The target is UPF0147 protein LS215_1454 from Saccharolobus islandicus.

Target sequence: MSMPYDNEAKIKQAVILLQKIVNDTSVPRNIRRAATDAIRNLQDLGLSPAVRAANAIGILEDISQDPNMPTHARISIWNVVSILETVKD

Starting binder sequence: SEEEFRRMLEAYRIRLEAGIPRARALAASGEDPEEFRATVREAGRIFNEIVEVRREQKAYRAEMRRLQ

In silico complex, binder last:
Amino acid sequence: MSMPYDNEAKIKQAVILLQKIVNDTSVPRNIRRAATDAIRNLQDLGLSPAVRAANAIGILEDISQDPNMPTHARISIWNVVSILETVKD
Amino acid sequence: SEEEFRRMLEAYRIRLEAGIPRARALAASGEDPEEFRATVREAGRIFNEIVEVRREQKAYRAEMRRLQ
């Protein structure tokens, strides 16, 4: 079981990476919007860290099917999902 | 089983985590575009496997809840 500090550190790292996508105007707007939605879910303190991570993963996995996603954004999203998968309650 | 899903996801995650920094380094250098494309392709394949395993895990959990 991960310590609470480890979970919040992982979520913070994921938010930082997603925010770079949100701010990258080379990334199509629908993908930037999905990153914003994922951040909103990660910051929903009414939910446990694992639930927040799972909700964000769902959003990111769905948008990963978009063929218009630039390769650098796709790699970043893979990194975020990989981090979030380690978030445990 | 839940343990089997957990093991599969962890194995795929470890492989994906190994490939991501390599893909980034190859992109930054531009020195080996073929190796970059191969690395990105393999990472993409692994990610798709994670998606499929997670879908199966979700279905399994839903079935377990129904049986309880």
């Amino acid at each position: 079981m991960s310590m609470p500090y480890d979970n919040e550190a992982k979520i913070k790292q994921a938010v930082i990476l997603l925010q770079k996508i949100v701010n990258d105007t080379s990334v199509p707007r629908n993908i930037r919007r999905a990153a914003t939605d994922a951040i909103r879910n990660l910051q929903d303190l009414g939910l446990s860290p694992a639930v927040r991570a799972a909700n964000a993963i769902g959003i990111l996995e769905d948008i990963s099917q978009d063929p218009n996603m630039p390769t650098h954004a796709r790699i970043s999203i893979w990194n975020v999902v990989s981090i979030l998968e380690t978030v445990k309650d | 089983s839940e343990e089997e899903f957990r093991r599969m996801l962890e194995a795929y995650r470890i492989r994906l985590e190994a490939g991501i920094p390599r893909a980034r380094a190859l992109a930054a250098s531009g020195e080996d575009p073929e190796e970059f494309r191969a690395t990105v392709r393999e990472a993409g394949r692994i990610f798709n496997e994670i998606v499929e395993v997670r879908r199966e895990q979700k279905a399994y959990r839903a079935e377990m809840r129904r049986l309880q």

All structures and effects on binding described here are computed predictions, not laboratory measurements.

## Design 1: R24T and A43P

The starting binder is the first reference for comparison. Its R24, on helix 1, hydrogen-bonds to target S76, and its A43, on helix 2, rests against target W78. Statement: R24T with A43P would impair recognition of the target. True?

Prediction: Not true; modelled recognition stays about steady, and the reference is kept. T24 loses the hydrogen bond and only grazes target I75, while P43 still meets target W78. The bond appears dispensable, and proline seems tolerated here despite its tendency to disrupt helices.

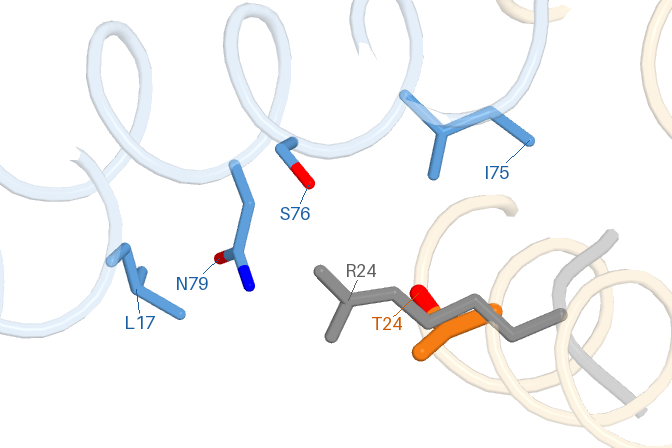
R24T near target L17, I75, S76 and N79, with the old side chain gray, the new one orange and target residues blue. Only one of the repeated predictions is pictured each time, with dashes for its possible hydrogen bonds; the description keeps to bonds found in a majority of the models.

## Design 2: L16Y and A23Y

On binder helix 1, L16 lies against target W78 and A23 just reaches target I75. Do L16Y and A23Y render the binder less effective at binding the target?

Prediction: Yes, it is expected to be far less effective, and both replacements are dropped. No reliable bound arrangement emerges, so there are no contacts to interpret. One or both tyrosines may be too bulky for the space between this helix and the target.

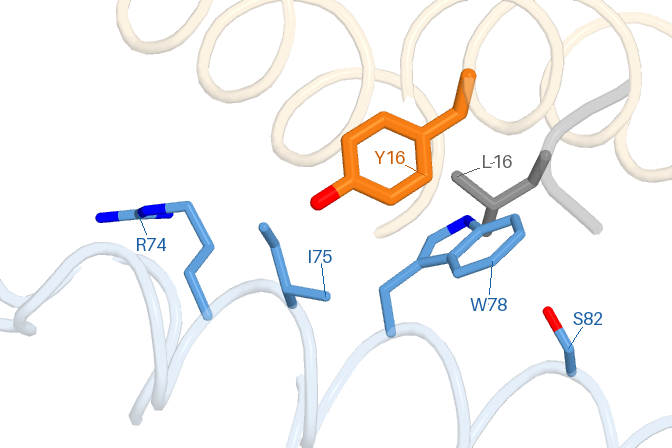
L16Y with target R74, I75, W78 and S82.

## Design 3: G44W and F47V

On binder helix 2, G44 skims target W78, while F47 nestles among target E61, S64, W78 and V81. Quick check on G44W with F47V: gain, loss, or wash?

Prediction: A slight computed loss, so the reference stands. The binder shifts, with W44 meeting target S64 and I77, and V47 retaining only target E61 and V81. Binder V40 also leaves target T71 and W78. The added ring may only partly compensate for the one removed.

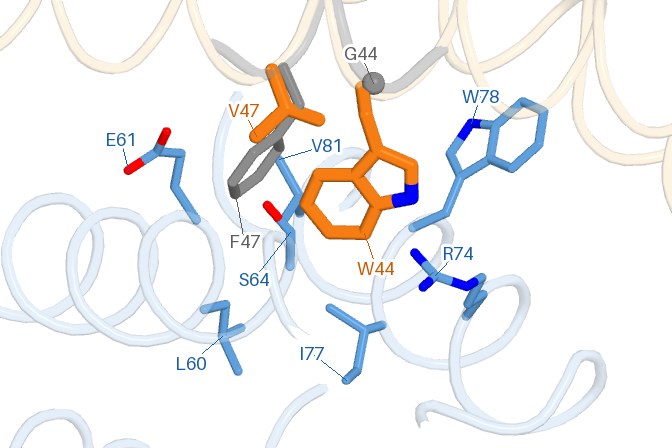
F47V and G44W near target E61, S64, I77, W78 and V81, with the old binder laid onto the new pose.

## Design 4: I50L

Binder I50, on helix 2, has only marginal contact with target E61 and E85. Would swapping the reference for the I50L variant improve our hit against the target?

Prediction: Yes, a predicted improvement, and this becomes the reference. L50 keeps those light contacts and also brushes target V81. Binder R13 gains contact with target E85, while binder E17 loses its hydrogen bond to target S82. Leucine's shape and greater preference for helices may help, though the contacts alone explain little.

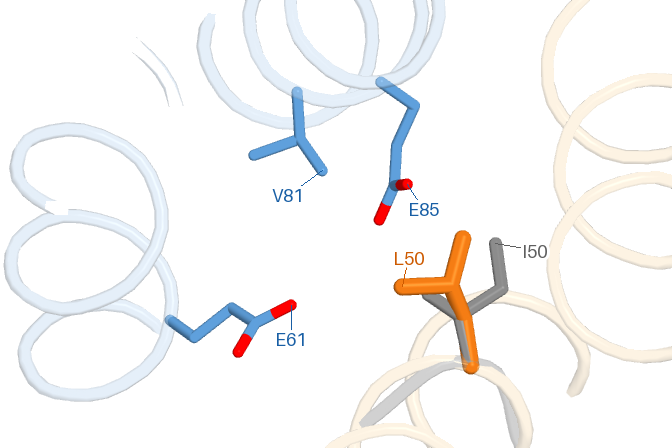
I50L with target E61, V81 and E85.

## Design 5: E17Q, L50Y and V51S

Binder E17, on helix 1, grazes target S82. On helix 2, L50 sits loosely by target E61, V81 and E85, and V51 leans on target E61. Statement: E17Q, L50Y and V51S together would impair recognition of the target. True?

Prediction: Not true; recognition is expected to improve, and all three enter the reference. Y50 lies against target I57, V81 and E85 and hydrogen-bonds to the last. S51 hydrogen-bonds to target E61, while Q17 remains peripheral. Binder R54 loses its salt bridge to target E85 but bonds to the backbone of target A54. A ring covering nonpolar surface and hydroxyls pairing with glutamates plausibly suit this mixed patch, although no replacement is tested alone.

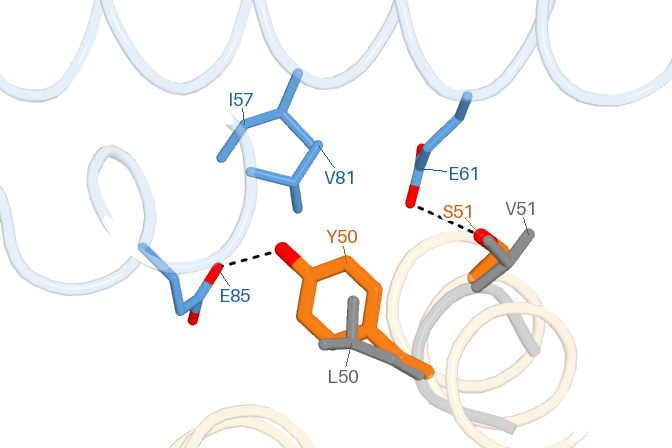
L50Y and V51S with target I57, E61, V81 and E85.

## Design 6: R24I and Y50A

Binder R24 now only skims target I75, S76 and N79, whereas Y50 spans target I57, V81 and E85. Do R24I and Y50A render the binder less effective at binding the target?

Prediction: Probably yes, though the computed decline is uncertain. The reference is unchanged. I24 settles against target I75, but A50 makes no lasting contact, and binder R13 leaves target S82, E85 and T86. Losing tyrosine's ring and hydrogen bond is a plausible cause.

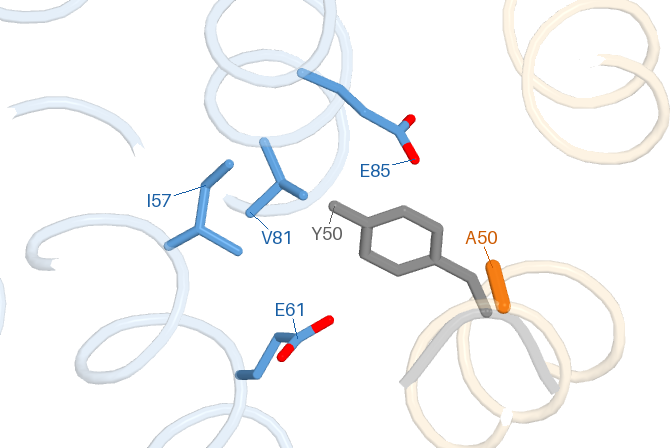
Y50A with target I57, E61, V81 and E85.

## Design 7: A43L and Y50R

Binder A43 touches target W78, and Y50 covers target I57 and V81 while hydrogen-bonding to target E85. Quick check on A43L with Y50R: gain, loss, or wash?

Prediction: A modelled gain, and both replacements are carried forward. L43 offers target W78 a larger nonpolar side chain, and R50 forms salt bridges with target E61 and E85. Fuller packing, complementary charge or both may outweigh the contacts that binder R13 and L16 lose.

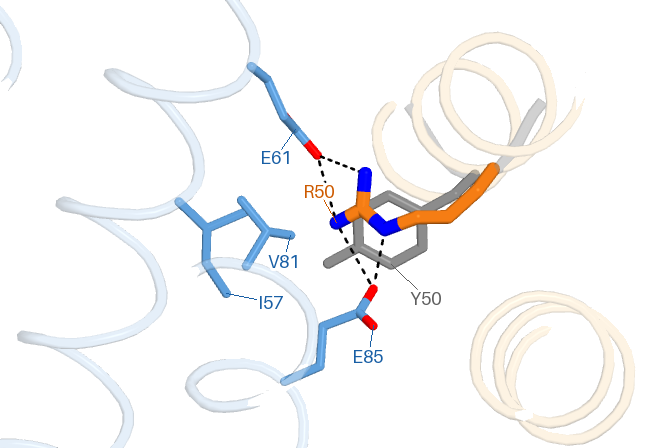
Y50R with target I57, E61, V81 and E85.

## Design 8: N48E

Binder N48, on helix 2, makes glancing contact with target Q65. Would exchanging the reference for the N48E variant improve our hit?

Prediction: No, it is a lateral change in predicted binding and is not kept. E48 only brushes target S64, which binder F47 stops contacting. Position 48 seems too peripheral for the added charge to matter much.

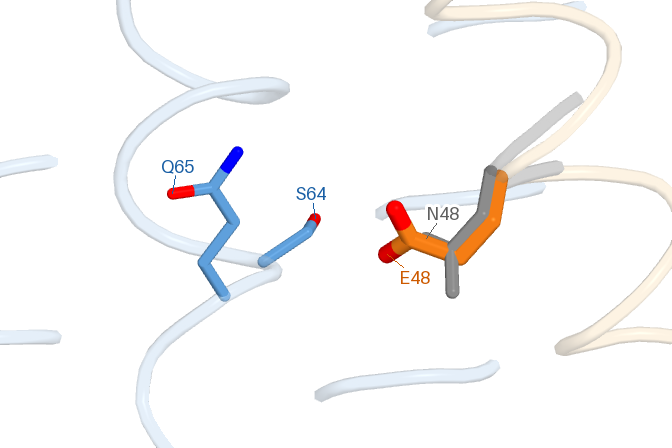
N48E with target S64 and Q65.

## Design 9: L43A and R50A

Binder L43 rests against target W78, and R50 bridges target E61 and E85. Statement: L43A with R50A would impair recognition of the target. True?

Prediction: True, modelled recognition is impaired, and the reference stays. A43 still touches target W78, but A50 has no stable partner, and binder R54 loses its bond to the backbone of target A54. The missing salt bridges are a likely cost, though the smaller side chain at position 43 may contribute.

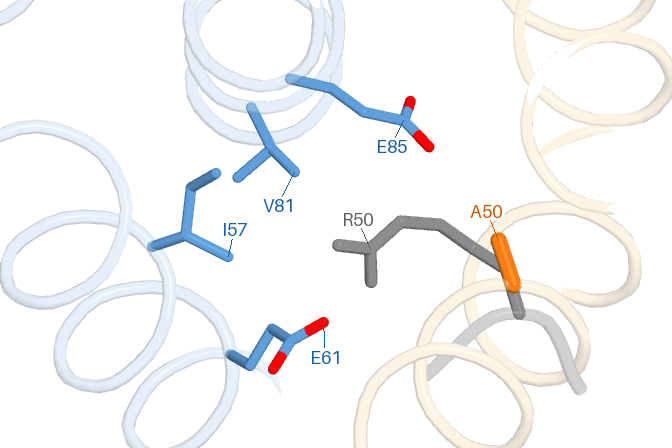
R50A with target I57, E61, V81 and E85.

## Design 10: F36Y and S51V

On binder helix 2, F36 sits against target T71 and I75, and S51 contacts target E61, currently without a hydrogen bond. Do F36Y and S51V make the binder less effective?

Prediction: No; it is expected to be about equally effective, and neither replacement is retained. Y36 and V51 keep the same partners. This suggests that either aromatic ring serves at position 36, and that position 51 needs no hydroxyl in this setting.

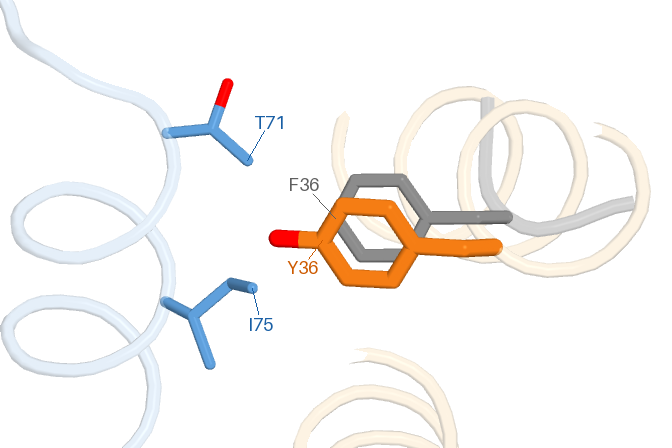
F36Y with target T71 and I75.

## Design 11: R13H, F47M and R54I

Binder R13, on helix 1, touches target T86. On helix 2, F47 meets target S64, W78 and V81, while R54 contacts target I57, bonds to the backbone of target A54 and forms a salt bridge with target E61. Quick check on R13H, F47M and R54I together: gain, loss, or wash?

Prediction: A computed wash, leaving the reference in place. M47 keeps only target W78, and I54 scarcely reaches target E61. H13, however, meets target S82 and hydrogen-bonds to target E85, so gains on helix 1 may offset losses on helix 2.

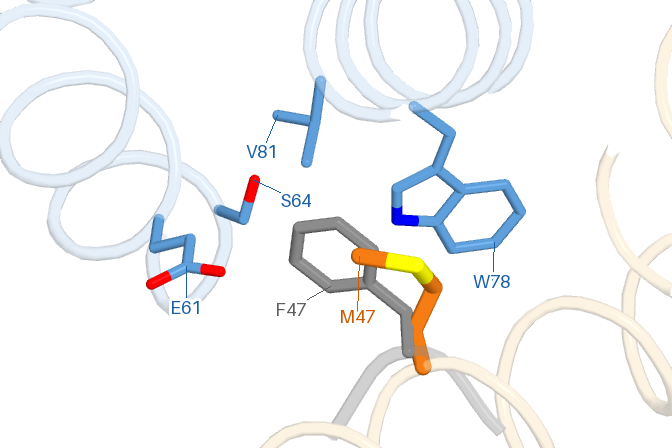
F47M with target E61, S64, W78 and V81.

## Design 12: R13T and I20Y

On binder helix 1, R13 contacts target T86, and I20 fits against target W78 and N79. Would swapping the reference for the variant with R13T and I20Y improve our hit?

Prediction: No, a predicted setback, and both are discarded. T13 only grazes target E85, and Y20 meets target W78 and S82 but leaves N79. Binder V40 also loses target W78. The larger ring may disturb packing around that tryptophan, or threonine may be too short. New salt bridges from binder R54 and R55 apparently do not compensate.

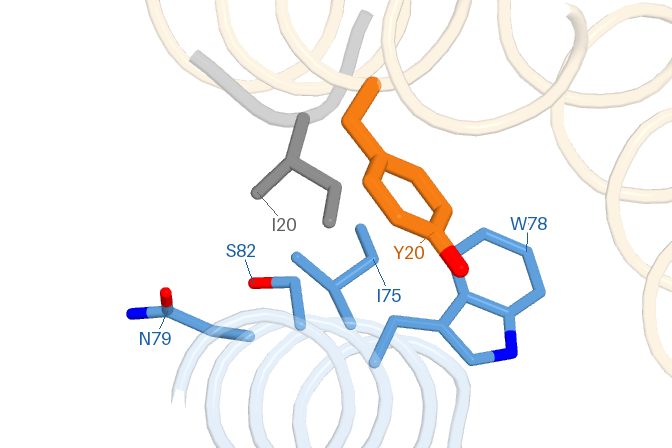
I20Y with target I75, W78, N79 and S82.

## Design 13: N48E and R50L

Binder N48 lightly touches target Q65, and R50 pairs with target E61 and E85. Statement: N48E with R50L would impair recognition of the target. True?

Prediction: Not true; computed recognition holds about steady, and the reference remains. E48 hydrogen-bonds to target Q65, L50 lies against target E85, and binder helix 1 gains contacts with target W78 and S82. Since N48E alone changes little, salt bridges from position 50 appear replaceable if its side chain still reaches the target.

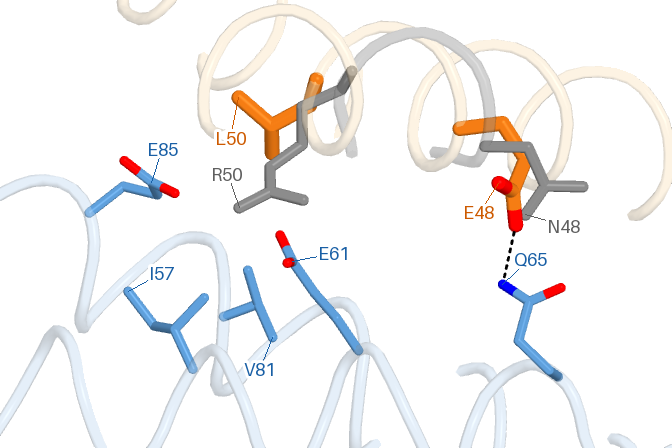
R50L and N48E with target I57, E61, Q65, V81 and E85.

## Design 14: I20V and R50A

Binder I20 sits against target W78 and N79, while R50 engages target E61 and E85. Do I20V and R50A render the binder less effective at binding the target?

Prediction: Yes, it is modelled as less effective, so the reference is retained. V20 contacts target I75 and N79 but not W78, and A50 again has no lasting contact. Every design with A50 fares worse or probably worse, which points toward that position, although each carries a second replacement.

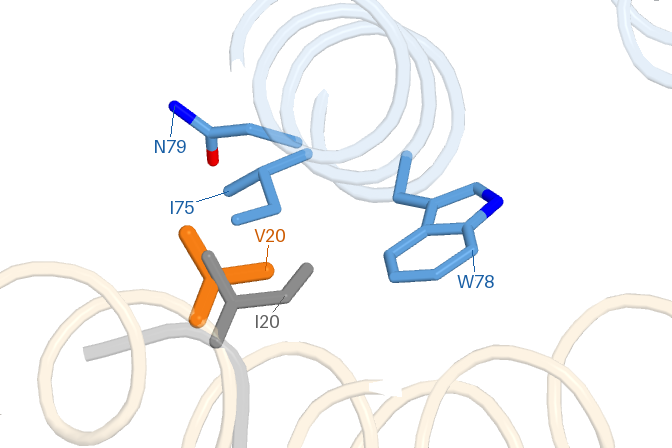
I20V with target I75, W78 and N79.

## Design 15: I20V and R50Y

Again, binder I20 touches target W78 and N79, and R50 forms salt bridges with target E61 and E85. Quick check on I20V with R50Y: gain, loss, or wash?

Prediction: A predicted gain, giving a new reference. V20 fits against target I75, W78 and N79, while Y50 covers target V81 and E85 and hydrogen-bonds to the latter. Binder R13 and A23 also gain contacts. This differs from design 14 only at position 50, so tyrosine outperforms alanine there, probably through its reach and hydroxyl. Whether it beats arginine unaided is unresolved, because position 20 changes too.

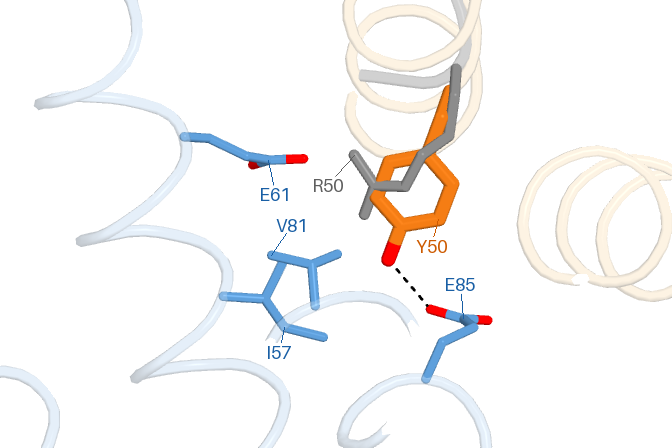
R50Y with target I57, E61, V81 and E85.

## Design 16: A11G, R24K and A38R

Binder A11, on helix 1, and A38, on helix 2, have no persistent target contacts. Binder R24 now leans on target I75 and hydrogen-bonds to target S76. Would trading the reference for the variant with A11G, R24K and A38R improve our hit?

Prediction: No, the computed change is lateral, and none is adopted. K24 keeps target I75 without the bond to S76, while G11 and R38 remain unengaged. As in design 1, that hydrogen bond seems to matter little.

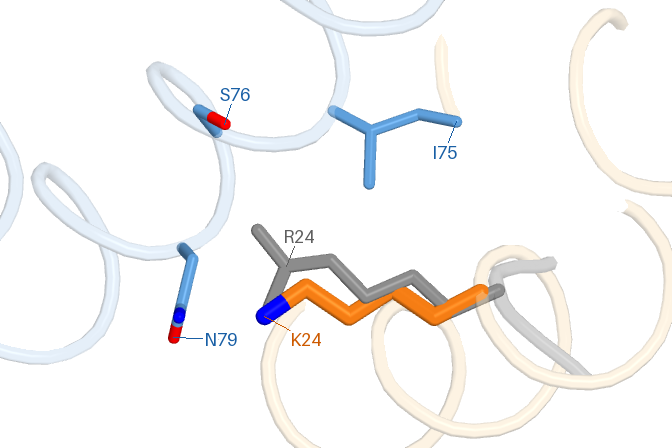
R24K with target I75, S76 and N79.

## What the predictions favor

Design 15 is the best overall, with a confidently modelled interface and far better predicted binding than the start. It carries E17Q, I20V, A43L, I50Y and V51S.

Final binder sequence: SEEEFRRMLEAYRIRLQAGVPRARALAASGEDPEEFRATVRELGRIFNEYSEVRREQKAYRAEMRRLQ

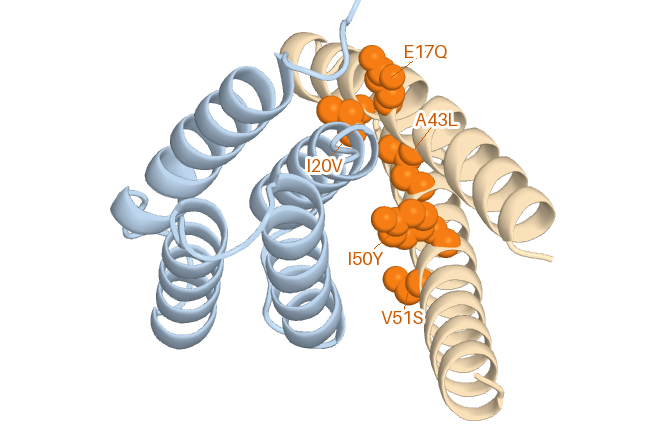
The final complex, with the target pale blue, the binder pale orange and side chains that differ from the start as orange spheres.

The predictions favor a nonpolar cradle around target W78, built from binder L16, V20, V40, L43 and F47. Beside it, binder A23 and an aromatic ring at position 36 cover target I75. Modest aliphatic side chains seem to suit helix 1, since designs with tyrosine at positions 16 and 23, or at 20 alongside R13T, fare worse. Moving the aromatic bulk from binder position 47 to 44 is slightly unfavorable.

At the patch formed by target I57, E61, V81 and E85, the predictions favor side chains that combine reach with hydrogen-bond donors or positive charge. Binder Y50 and R54 provide these, supported by S51 and R13. Position 50 also accommodates arginine or leucine, but alanine is best avoided there. Binder positions 24 and 48 appear more forgiving, so the priority is to keep target W78 enclosed without crowding and to keep binder position 50 within reach of target E85.